Q: The target is an RBBP9/YdeN family alpha/beta hydrolase from Campylobacter.

Target sequence: MKQKHLYIVHGYDASPTSHWFGWLKRKLVSDDVKVDIIKMPTPATPKLEEWLEVLSNSINFDDEVYLVGHSLGCPTILNFLQGPAAKAQISGVLLVNGFAGSIPKFEFLDEFTSGGFDKFELAYEILKNMTSKGCSNLMLCKNGASSCSRA

Starting binder: MVEIKIESENKEKVKKEAKKVEKEFEKENKNGDVSYEEYIIIIALLIFIYLILSGEKRFVIEFKFPYFFI

Predicted structure:
Amino acid sequence: MKQKHLYIVHGYDASPTSHWFGWLKRKLVSDDVKVDIIKMPTPATPKLEEWLEVLSNSINFDDEVYLVGHSLGCPTILNFLQGPAAKAQISGVLLVNGFAGSIPKFEFLDEFTSGGFDKFELAYEILKNMTSKGCSNLMLCKNGASSCSRA
Amino acid sequence: MVEIKIESENKEKVKKEAKKVEKEFEKENKNGDVSYEEYIIIIALLIFIYLILSGEKRFVIEFKFPYFFI
Repeated sequence: MKQKHLYIVHGYDASPTSHWFGWLKRKLVSDDVKVDIIKMPTPATPKLEEWLEVLSNSINFDDEVYLVGHSLGCPTILNFLQGPAAKAQISGVLLVNGFAGSIPKFEFLDEFTSGGFDKFELAYEILKNMTSKGCSNLMLCKNGASSCSRA
Repeated sequence: MVEIKIESENKEKVKKEAKKVEKEFEKENKNGDVSYEEYIIIIALLIFIYLILSGEKRFVIEFKFPYFFI
């Protein structure tokens, strides 16, 4: 039985102690469930490439992975699912108060939403296709890493 | 009005269970001390918790308020 592992991705100018993240962690943490609230670098001057790298380095794809995004964390997750995690299995996603497109006076965030990630149906289509097109049996790499090698 | 959007392989089953979660939270929230926004967030979180623990897979839950808080 796979270990359940929830990762929480905070938004712009936030932190692991923001909002309801601690409450959610306390409700779920158990012998069967791990929860990590990921601290993103430079949250007041976020850079998409850096946030995606932290997700890739933090997430253990050998586990049964669940993702939660809040605000800017939502388009971050959608970019992650279409890029670094496109071939991985993700069991569930919660998107809280996400956004797409450009927000006046916050145009420095536009790189997070330039891929047109404004649709709930897009998130579900990505998750549905991960199990049918990706590593359906979760191939193990020789070095024990969670990455799937698909041609 | 804000709605919680849910998509899954067993959408009708999940909606039914989500209604049960709402009902149970309403019973525990006897005083109605939380704001509408807090109420919706808590319900969405409780539904998400339920789906994880029940072993449901390939699901997405989303909601937005009509105004953005970054």

A: All structures and binding outcomes here are computed, and none come from measurement.

Q: Binder E9, in a loop, only grazes target Y124. In what direction, if any, would E9D move predicted binding?

A: Downward, so the starting design remains the baseline. D9 still grazes Y124, while the pose shifts and binder F68 picks up target I103. Aspartate keeps the charge on a shorter side chain, and the contacts don't explain the loss.

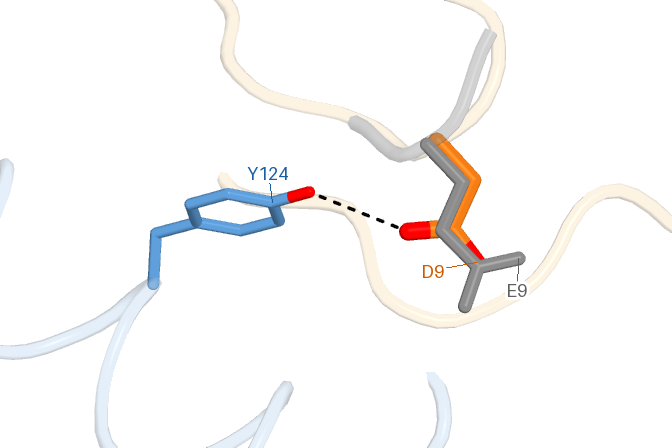
E9D near target Y124, with the old side chain gray, the new one orange and target residues blue. Only one of the repeated predictions is pictured each time, with dashes for its possible hydrogen bonds; some don't hold up in repeat predictions, and the text doesn't count them.

Q: In the binder's second strand, F59 rests against target Y66 and G92 and forms backbone hydrogen bonds with S91 and V93. Binder F68 has no steady contact. Is F59L+F68S expected to keep, gain or lose binding?

A: It is likely to lose a great deal. No reliable complex is predicted. Losing the ring at 59 may loosen the strand pairing, but F68S could also contribute.

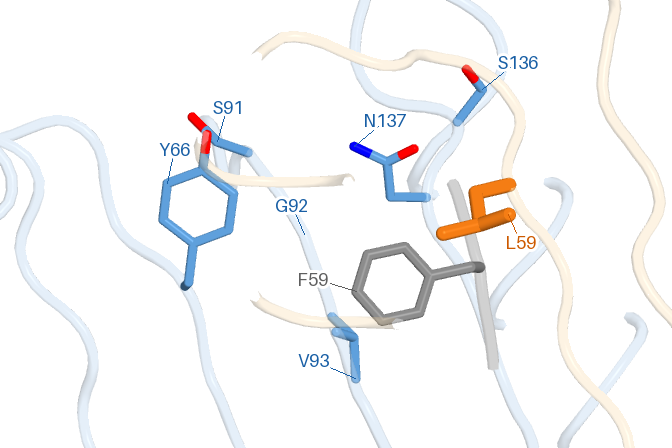
F59L with target Y66, S91, G92 and V93.

Q: Binder L46, in the second helix, lies against target W23. Binder I61 pairs its backbone with target V93 and L95 and touches L94. Would L46F+I61V strengthen the modelled grip?

A: No, it is predicted to weaken. Both new residues keep those contacts, but the pose moves. A bulkier 46 or a smaller 61 might alter how the hydrophobic surfaces meet.

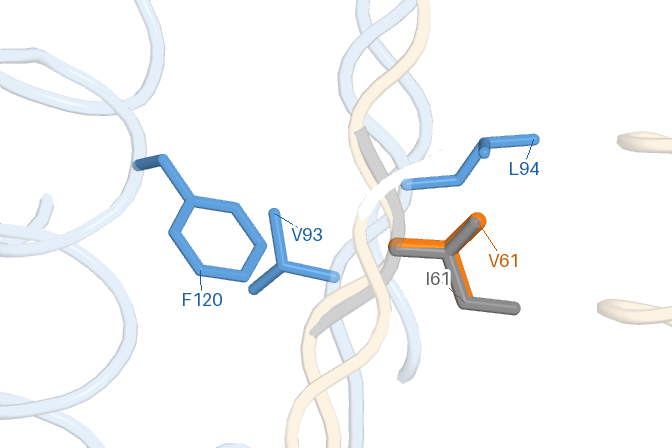
I61V with target V93, L94 and F120.

Q: E7D+I61R changes that same strand residue along with binder E7, which leans on target Y124. Does this variant gain or lose affinity against the baseline?

A: It loses much of its predicted affinity, and no dependable pose emerges. Arginine would bring a charge beside hydrophobic target L94, a plausible cause, though E7D is not tested alone.

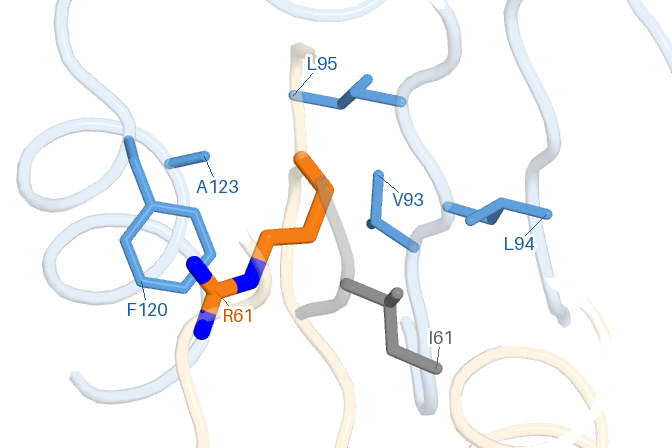
I61R, overlaid on the earlier pose, with target V93, L94, L95 and F120.

Q: Binder F48, in the second helix, sits against target L6, V68 and L94. The binder's terminal I70 touches target Y12, I103, F106 and L109. Is F48H+I70V predicted to bind more tightly than the baseline?

A: No, far more weakly, with no convincing placement on the target. Polar histidine probably suits that aliphatic patch poorly, although shortening residue 70 may cost packing too.

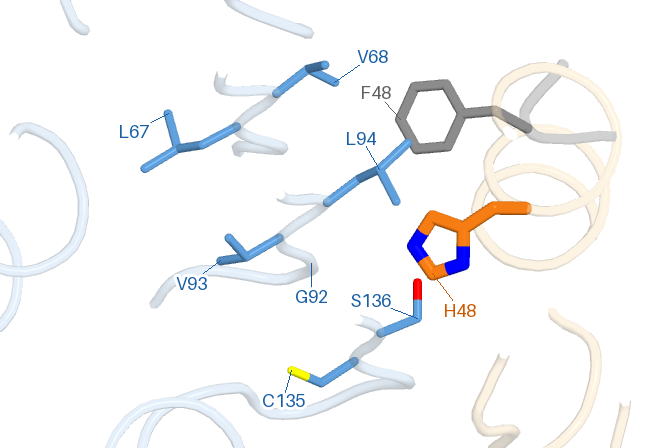
F48H with target V68, G92, V93 and L94.

Q: Binder I40, also in the second helix, makes no consistent target contact. Would you call I40Y a stronger or weaker binder?

A: Stronger, by prediction, and it becomes the baseline. Y40 has no consistent contact either, and binder F63 loses its packing with target V96, so the contacts leave the gain unexplained.

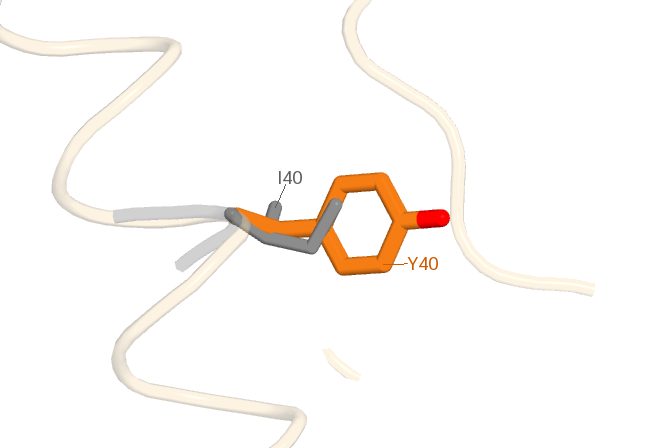
I40Y, with no target residue near enough to draw.

Q: Binder V60, in the second strand, nestles against target F120, A123 and Y124. Which way, if any, would V60N move predicted binding?

A: Sharply downward. The pose changes, and N60 merely brushes target V93, L127, K128 and T131. Valine favors strands and suits a nonpolar helix face, so asparagine probably gives up both advantages.

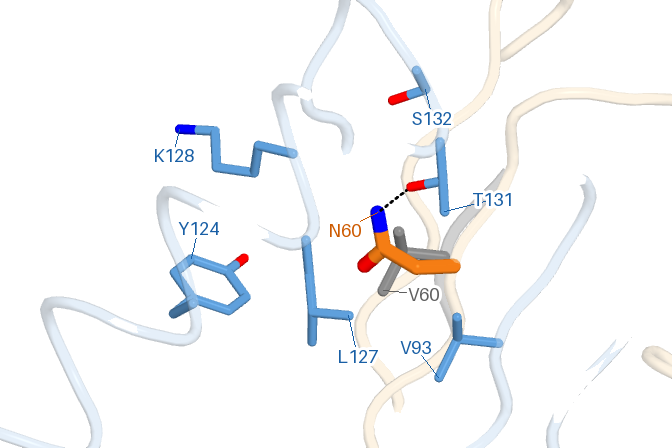
V60N, with the old binder overlaid on the new pose, near target V93, Y124, L127 and K128.

Q: Binder R58 makes a backbone hydrogen bond with target S91, and binder E62 lies against target L95 and F120. Should R58W+E62K keep, gain or lose binding?

A: A large loss is expected. The binder shifts, W58 only skims target S136, and K62 has no stable partner. Binder K5, K57 and F59 also lose their packing on target F120, E64 and Y66, respectively. Either the bulky ring or the charge reversal could be unseating the strand.

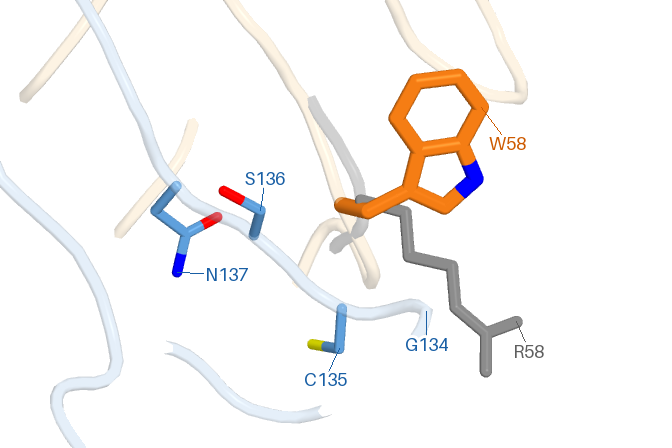
R58W, with the old binder overlaid on the new pose, near target G134, C135, S136 and N137.

Q: Binder K11, in the first helix, has no regular contact, while binder I41 rests on target W20. Would K11P+I41L strengthen the grip?

A: Yes, predicted binding strengthens, and both mutations join the baseline. L41 stays on W20, and P11 lightly touches target S136. Binder Y36 gains target N143, while binder L45 loses target L24. Proline may steady the start of its helix, or leucine may fit the tryptophan better, but their effects can't be separated.

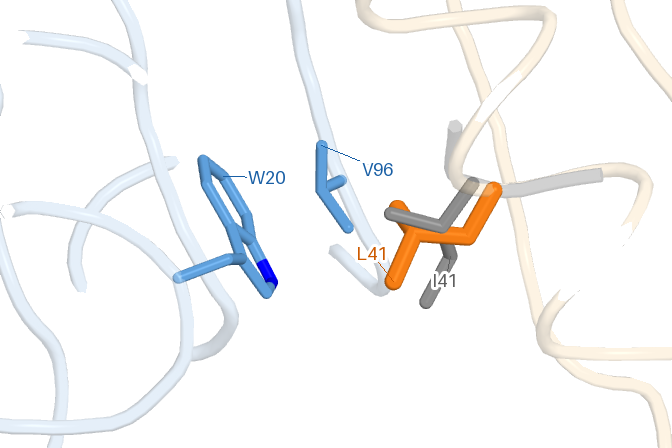
I41L, with the old binder overlaid on the new pose, beside target W20 and V96.

Q: Binder L45 contacts target W20 and W23, and binder F65, in a loop, contacts target N97. Does L45M+F65W gain or lose affinity?

A: Neither; computed affinity is about the same, and the baseline stands. M45 keeps both tryptophans, and W65 makes a backbone hydrogen bond to N97. Binder E7 and Y36 lose target Y124 and N143, respectively. Flexible, nonpolar methionine seems a reasonable substitute for leucine, though the mutations could offset each other.

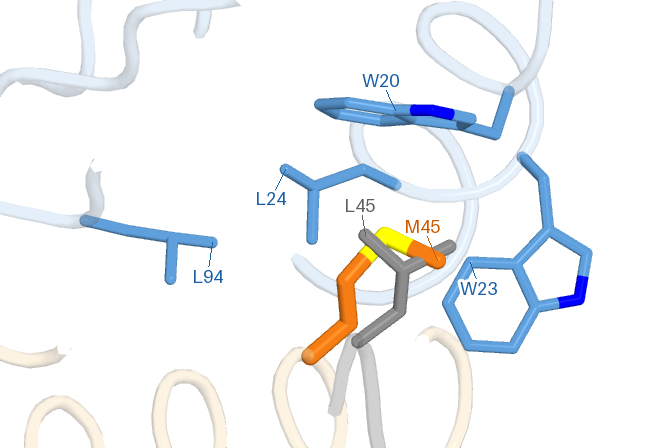
L45M with target W20, W23, L24 and L94.

Q: Binder L4 would replace I4, which touches target L140 from the first strand, and V63 would replace F63, which pairs its backbone with target L95 and N97. Does I4L+F63V bind more tightly than the baseline?

A: Yes, it is predicted to, and both mutations are carried forward. Those contacts persist, binder L45 regains target L24, and binder V60 loses target A123. Since residue 63 contributes mainly backbone bonds, a strand-favoring valine may serve it well, but I4L may account for some or all of the gain.

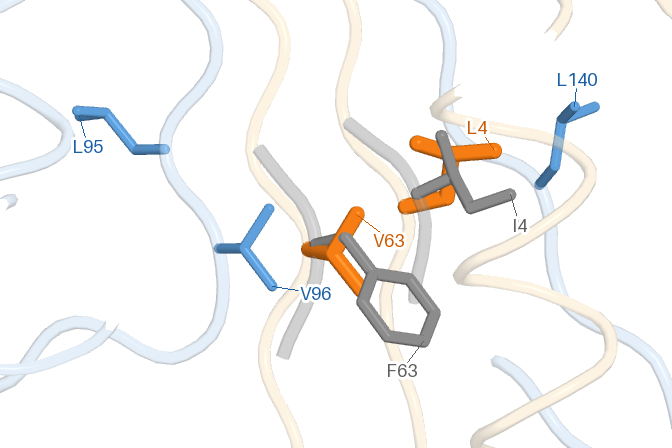
F63V and I4L with target L95, V96 and L140.

Q: In this baseline, binder Y40 reaches target L140. Would Y40L make a stronger or weaker binder?

A: Neither; the prediction is comparable, so Y40 stays. L40 also meets L140, and binder F48 adds target L24. This contact apparently needs only a nonpolar surface, even though tyrosine outperforms isoleucine in the earlier setting.

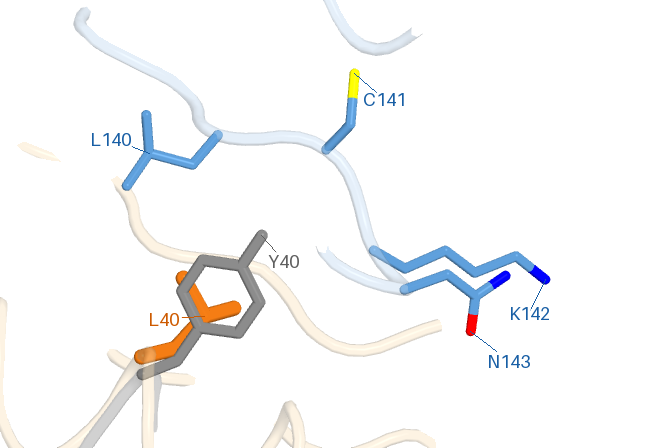
Y40L with target L140, C141, K142 and N143.

Q: Binder F68 now lies against target F99 and I103. In what direction would F68P move predicted binding?

A: It stays about level, and the baseline is unchanged. P68 just brushes target N97 and I103, while binder F65 gains a backbone hydrogen bond to N97. The ring seems dispensable, or the new bond may compensate for it.

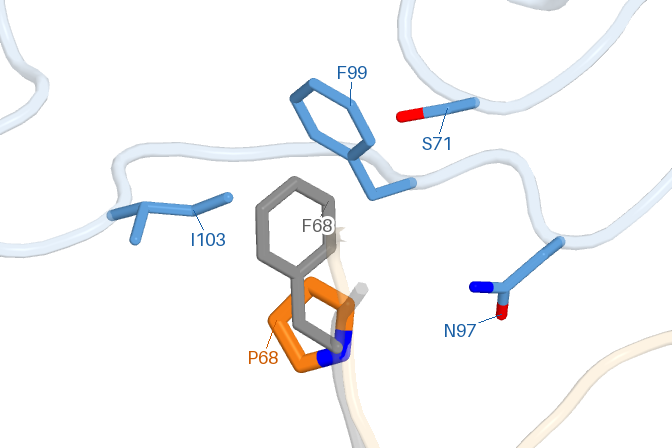
F68P with target S71, N97, F99 and I103.

Q: Binder S8 skims target G134, C135 and S136. Binder R58 bonds to the backbone of target S91 and leans on T131. Is S8P+R58N expected to keep, gain or lose binding?

A: It is likely to lose heavily. P8 makes no steady contact, while N58 keeps both partners and adds a backbone bond to target S136. In the shifted pose, binder E24 forms a salt bridge with target K27, and binder V21 and I47 gain packing, but binder E7 and Y40 lose target C135 and L140. Proline lacks a backbone NH and may distort the first strand, though R58N could share the blame.

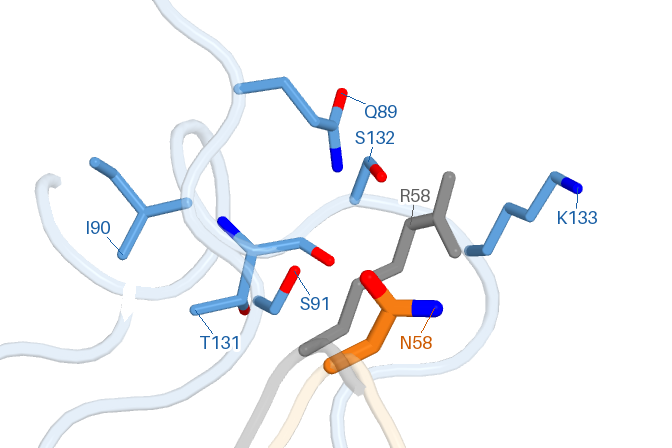
R58N with target Q89, S91, T131 and K133.

Q: Binder L45 sits among target W20, W23 and L24. Would L45W strengthen the grip?

A: No, the modelled grip weakens. W45 keeps the two tryptophans but loses L24, and binder I49 loses target W23. The large, rigid ring probably crowds a site that accepts leucine and, apparently, methionine.

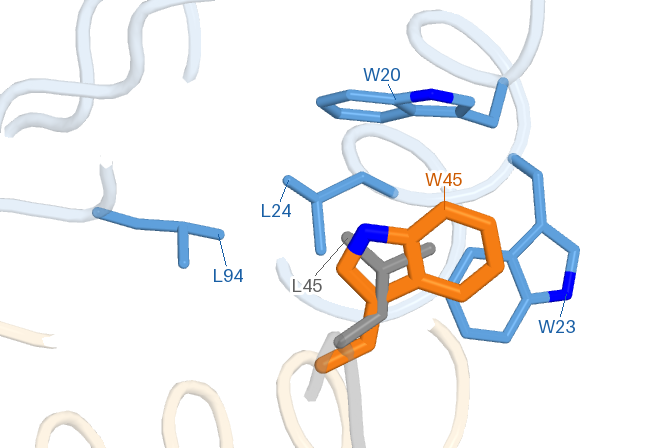
L45W with target W20, W23, L24 and L94.

Q: Binder E3 grazes target M139 and L140, and binder E22 has no steady contact. Does E3G+E22K gain or lose affinity?

A: Neither; predicted affinity is conserved, and the baseline stays. G3 still grazes L140, and K22 finds no lasting partner. Both side chains seem peripheral to the interface.

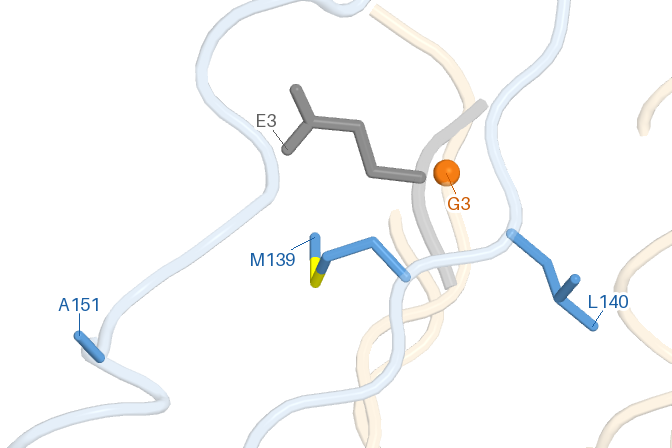
E3G with target M139, L140 and A151.

Q: S8G+L45F alters binder S8, lightly touching target G134 through S136, and binder L45, against target W20, W23 and L24. Is it predicted to bind more tightly than the baseline?

A: No, much more weakly. G8 skims target K133 and G134, and F45 keeps its partners and adds target L94. Binder K5 gains a salt bridge to target E121, and binder E7 and V60 gain packing. However, binder L41, I49 and L53 lose target W20, W23 and L28, respectively. The ring may prop the helix away from the target, and glycine may loosen the first strand.

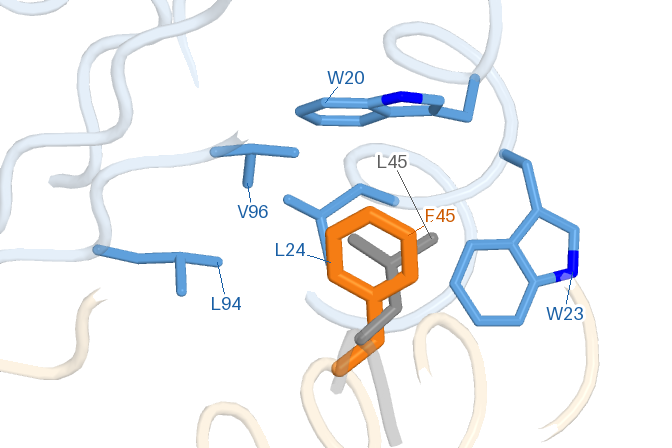
L45F with target W20, W23, L24, L94 and V96.

Q: Binder F59 packs against target Y66 and G92 while pairing with S91 and V93. Binder E62 now only brushes target L95 and F120. Would F59K+E62Y be a stronger or weaker binder?

A: Far weaker, by prediction. K59 keeps the backbone bonds and Y66 but loses G92, while Y62 settles against F120. Binder F48 gains target V93, but binder K57 loses its packing and salt bridge with target E64, along with its contact with S91. As with F59L, the missing ring may matter, but neither variant isolates it.

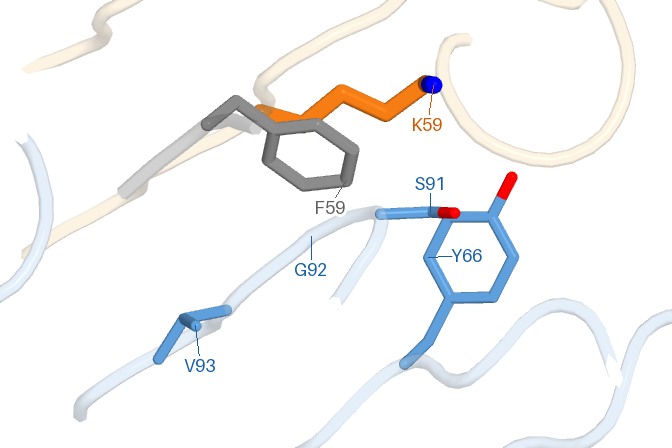
F59K with target Y66, S91, G92 and V93.

Q: Binder M1 touches target C141, and binder F48 covers target L6, V68 and L94. Which way would M1Y+F48N move predicted binding?

A: Steeply downward. The pose shifts, Y1 has no steady contact, and N48 retains only L94. Binder L45 and R58 lose target L24 and T131, respectively. A small polar amide probably leaves the hydrophobic patch poorly filled, which fits the F48H variant, though M1Y may contribute.

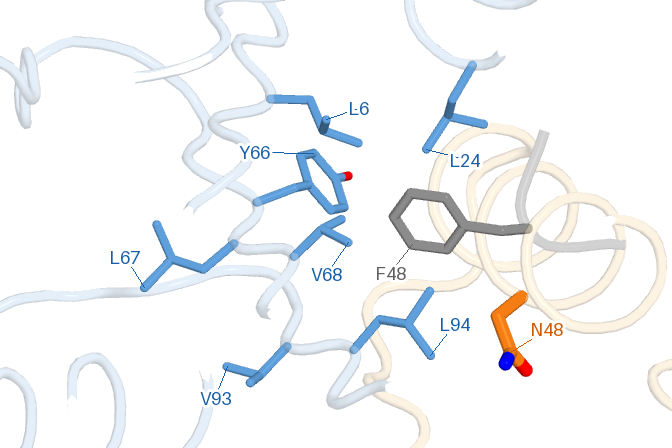
F48N with target L6, V68, V93 and L94.

Q: Which design comes out best overall?

A: The baseline carrying I4L+K11P+I40Y+I41L+F63V. It is predicted to bind far better than the start, and its interface is modelled with confidence.

Final binder: MVELKIESENPEKVKKEAKKVEKEFEKENKNGDVSYEEYYLIIALLIFIYLILSGEKRFVIEVKFPYFFI

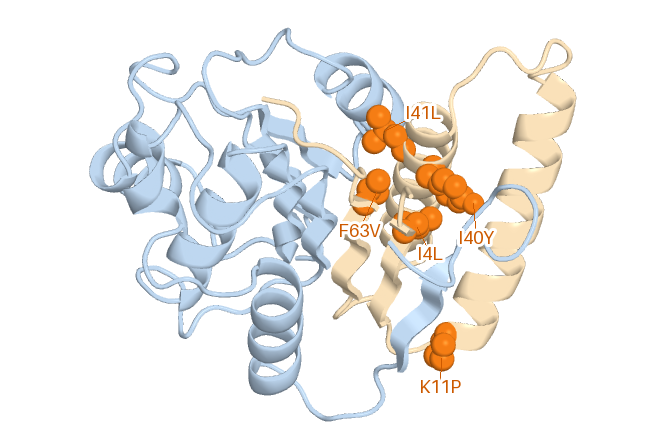
The whole final complex, with the target pale blue, the binder pale orange and side chains that differ from the start as orange spheres.

Q: What does this target want from a binder?

A: The predictions favor a strand that pairs with the target's backbone, alongside a hydrophobic helix. Binder residues 58, 59, 61 and 63 bond to target S91, V93, L95 and N97. The favored side chains are phenylalanine at 59 against target Y66, valine at 60 against target Y124 and L127, isoleucine at 61 against target L94, and valine at 63. Just before the strand, binder K57 forms a salt bridge with target E64.

On the helix, the predictions favor leucine at 41 and 45 against the target's W20 and W23 region, and phenylalanine at 48 over target L6, V68 and L94. Binder I49, I52 and L53 extend that surface to target L28, though they are never varied. Binder L4 and either tyrosine or leucine at 40 cover target L140, while positions 3, 22 and 68 appear tolerant.

The clearest things to avoid are asparagine at 60, tryptophan at 45 and aspartate at 9, each predicted to weaken binding alone. Paired mutations also argue, less directly, against polar residues at 48, a charge at 61, phenylalanine at 45, proline or glycine at 8, and replacing R58, F59 or E62.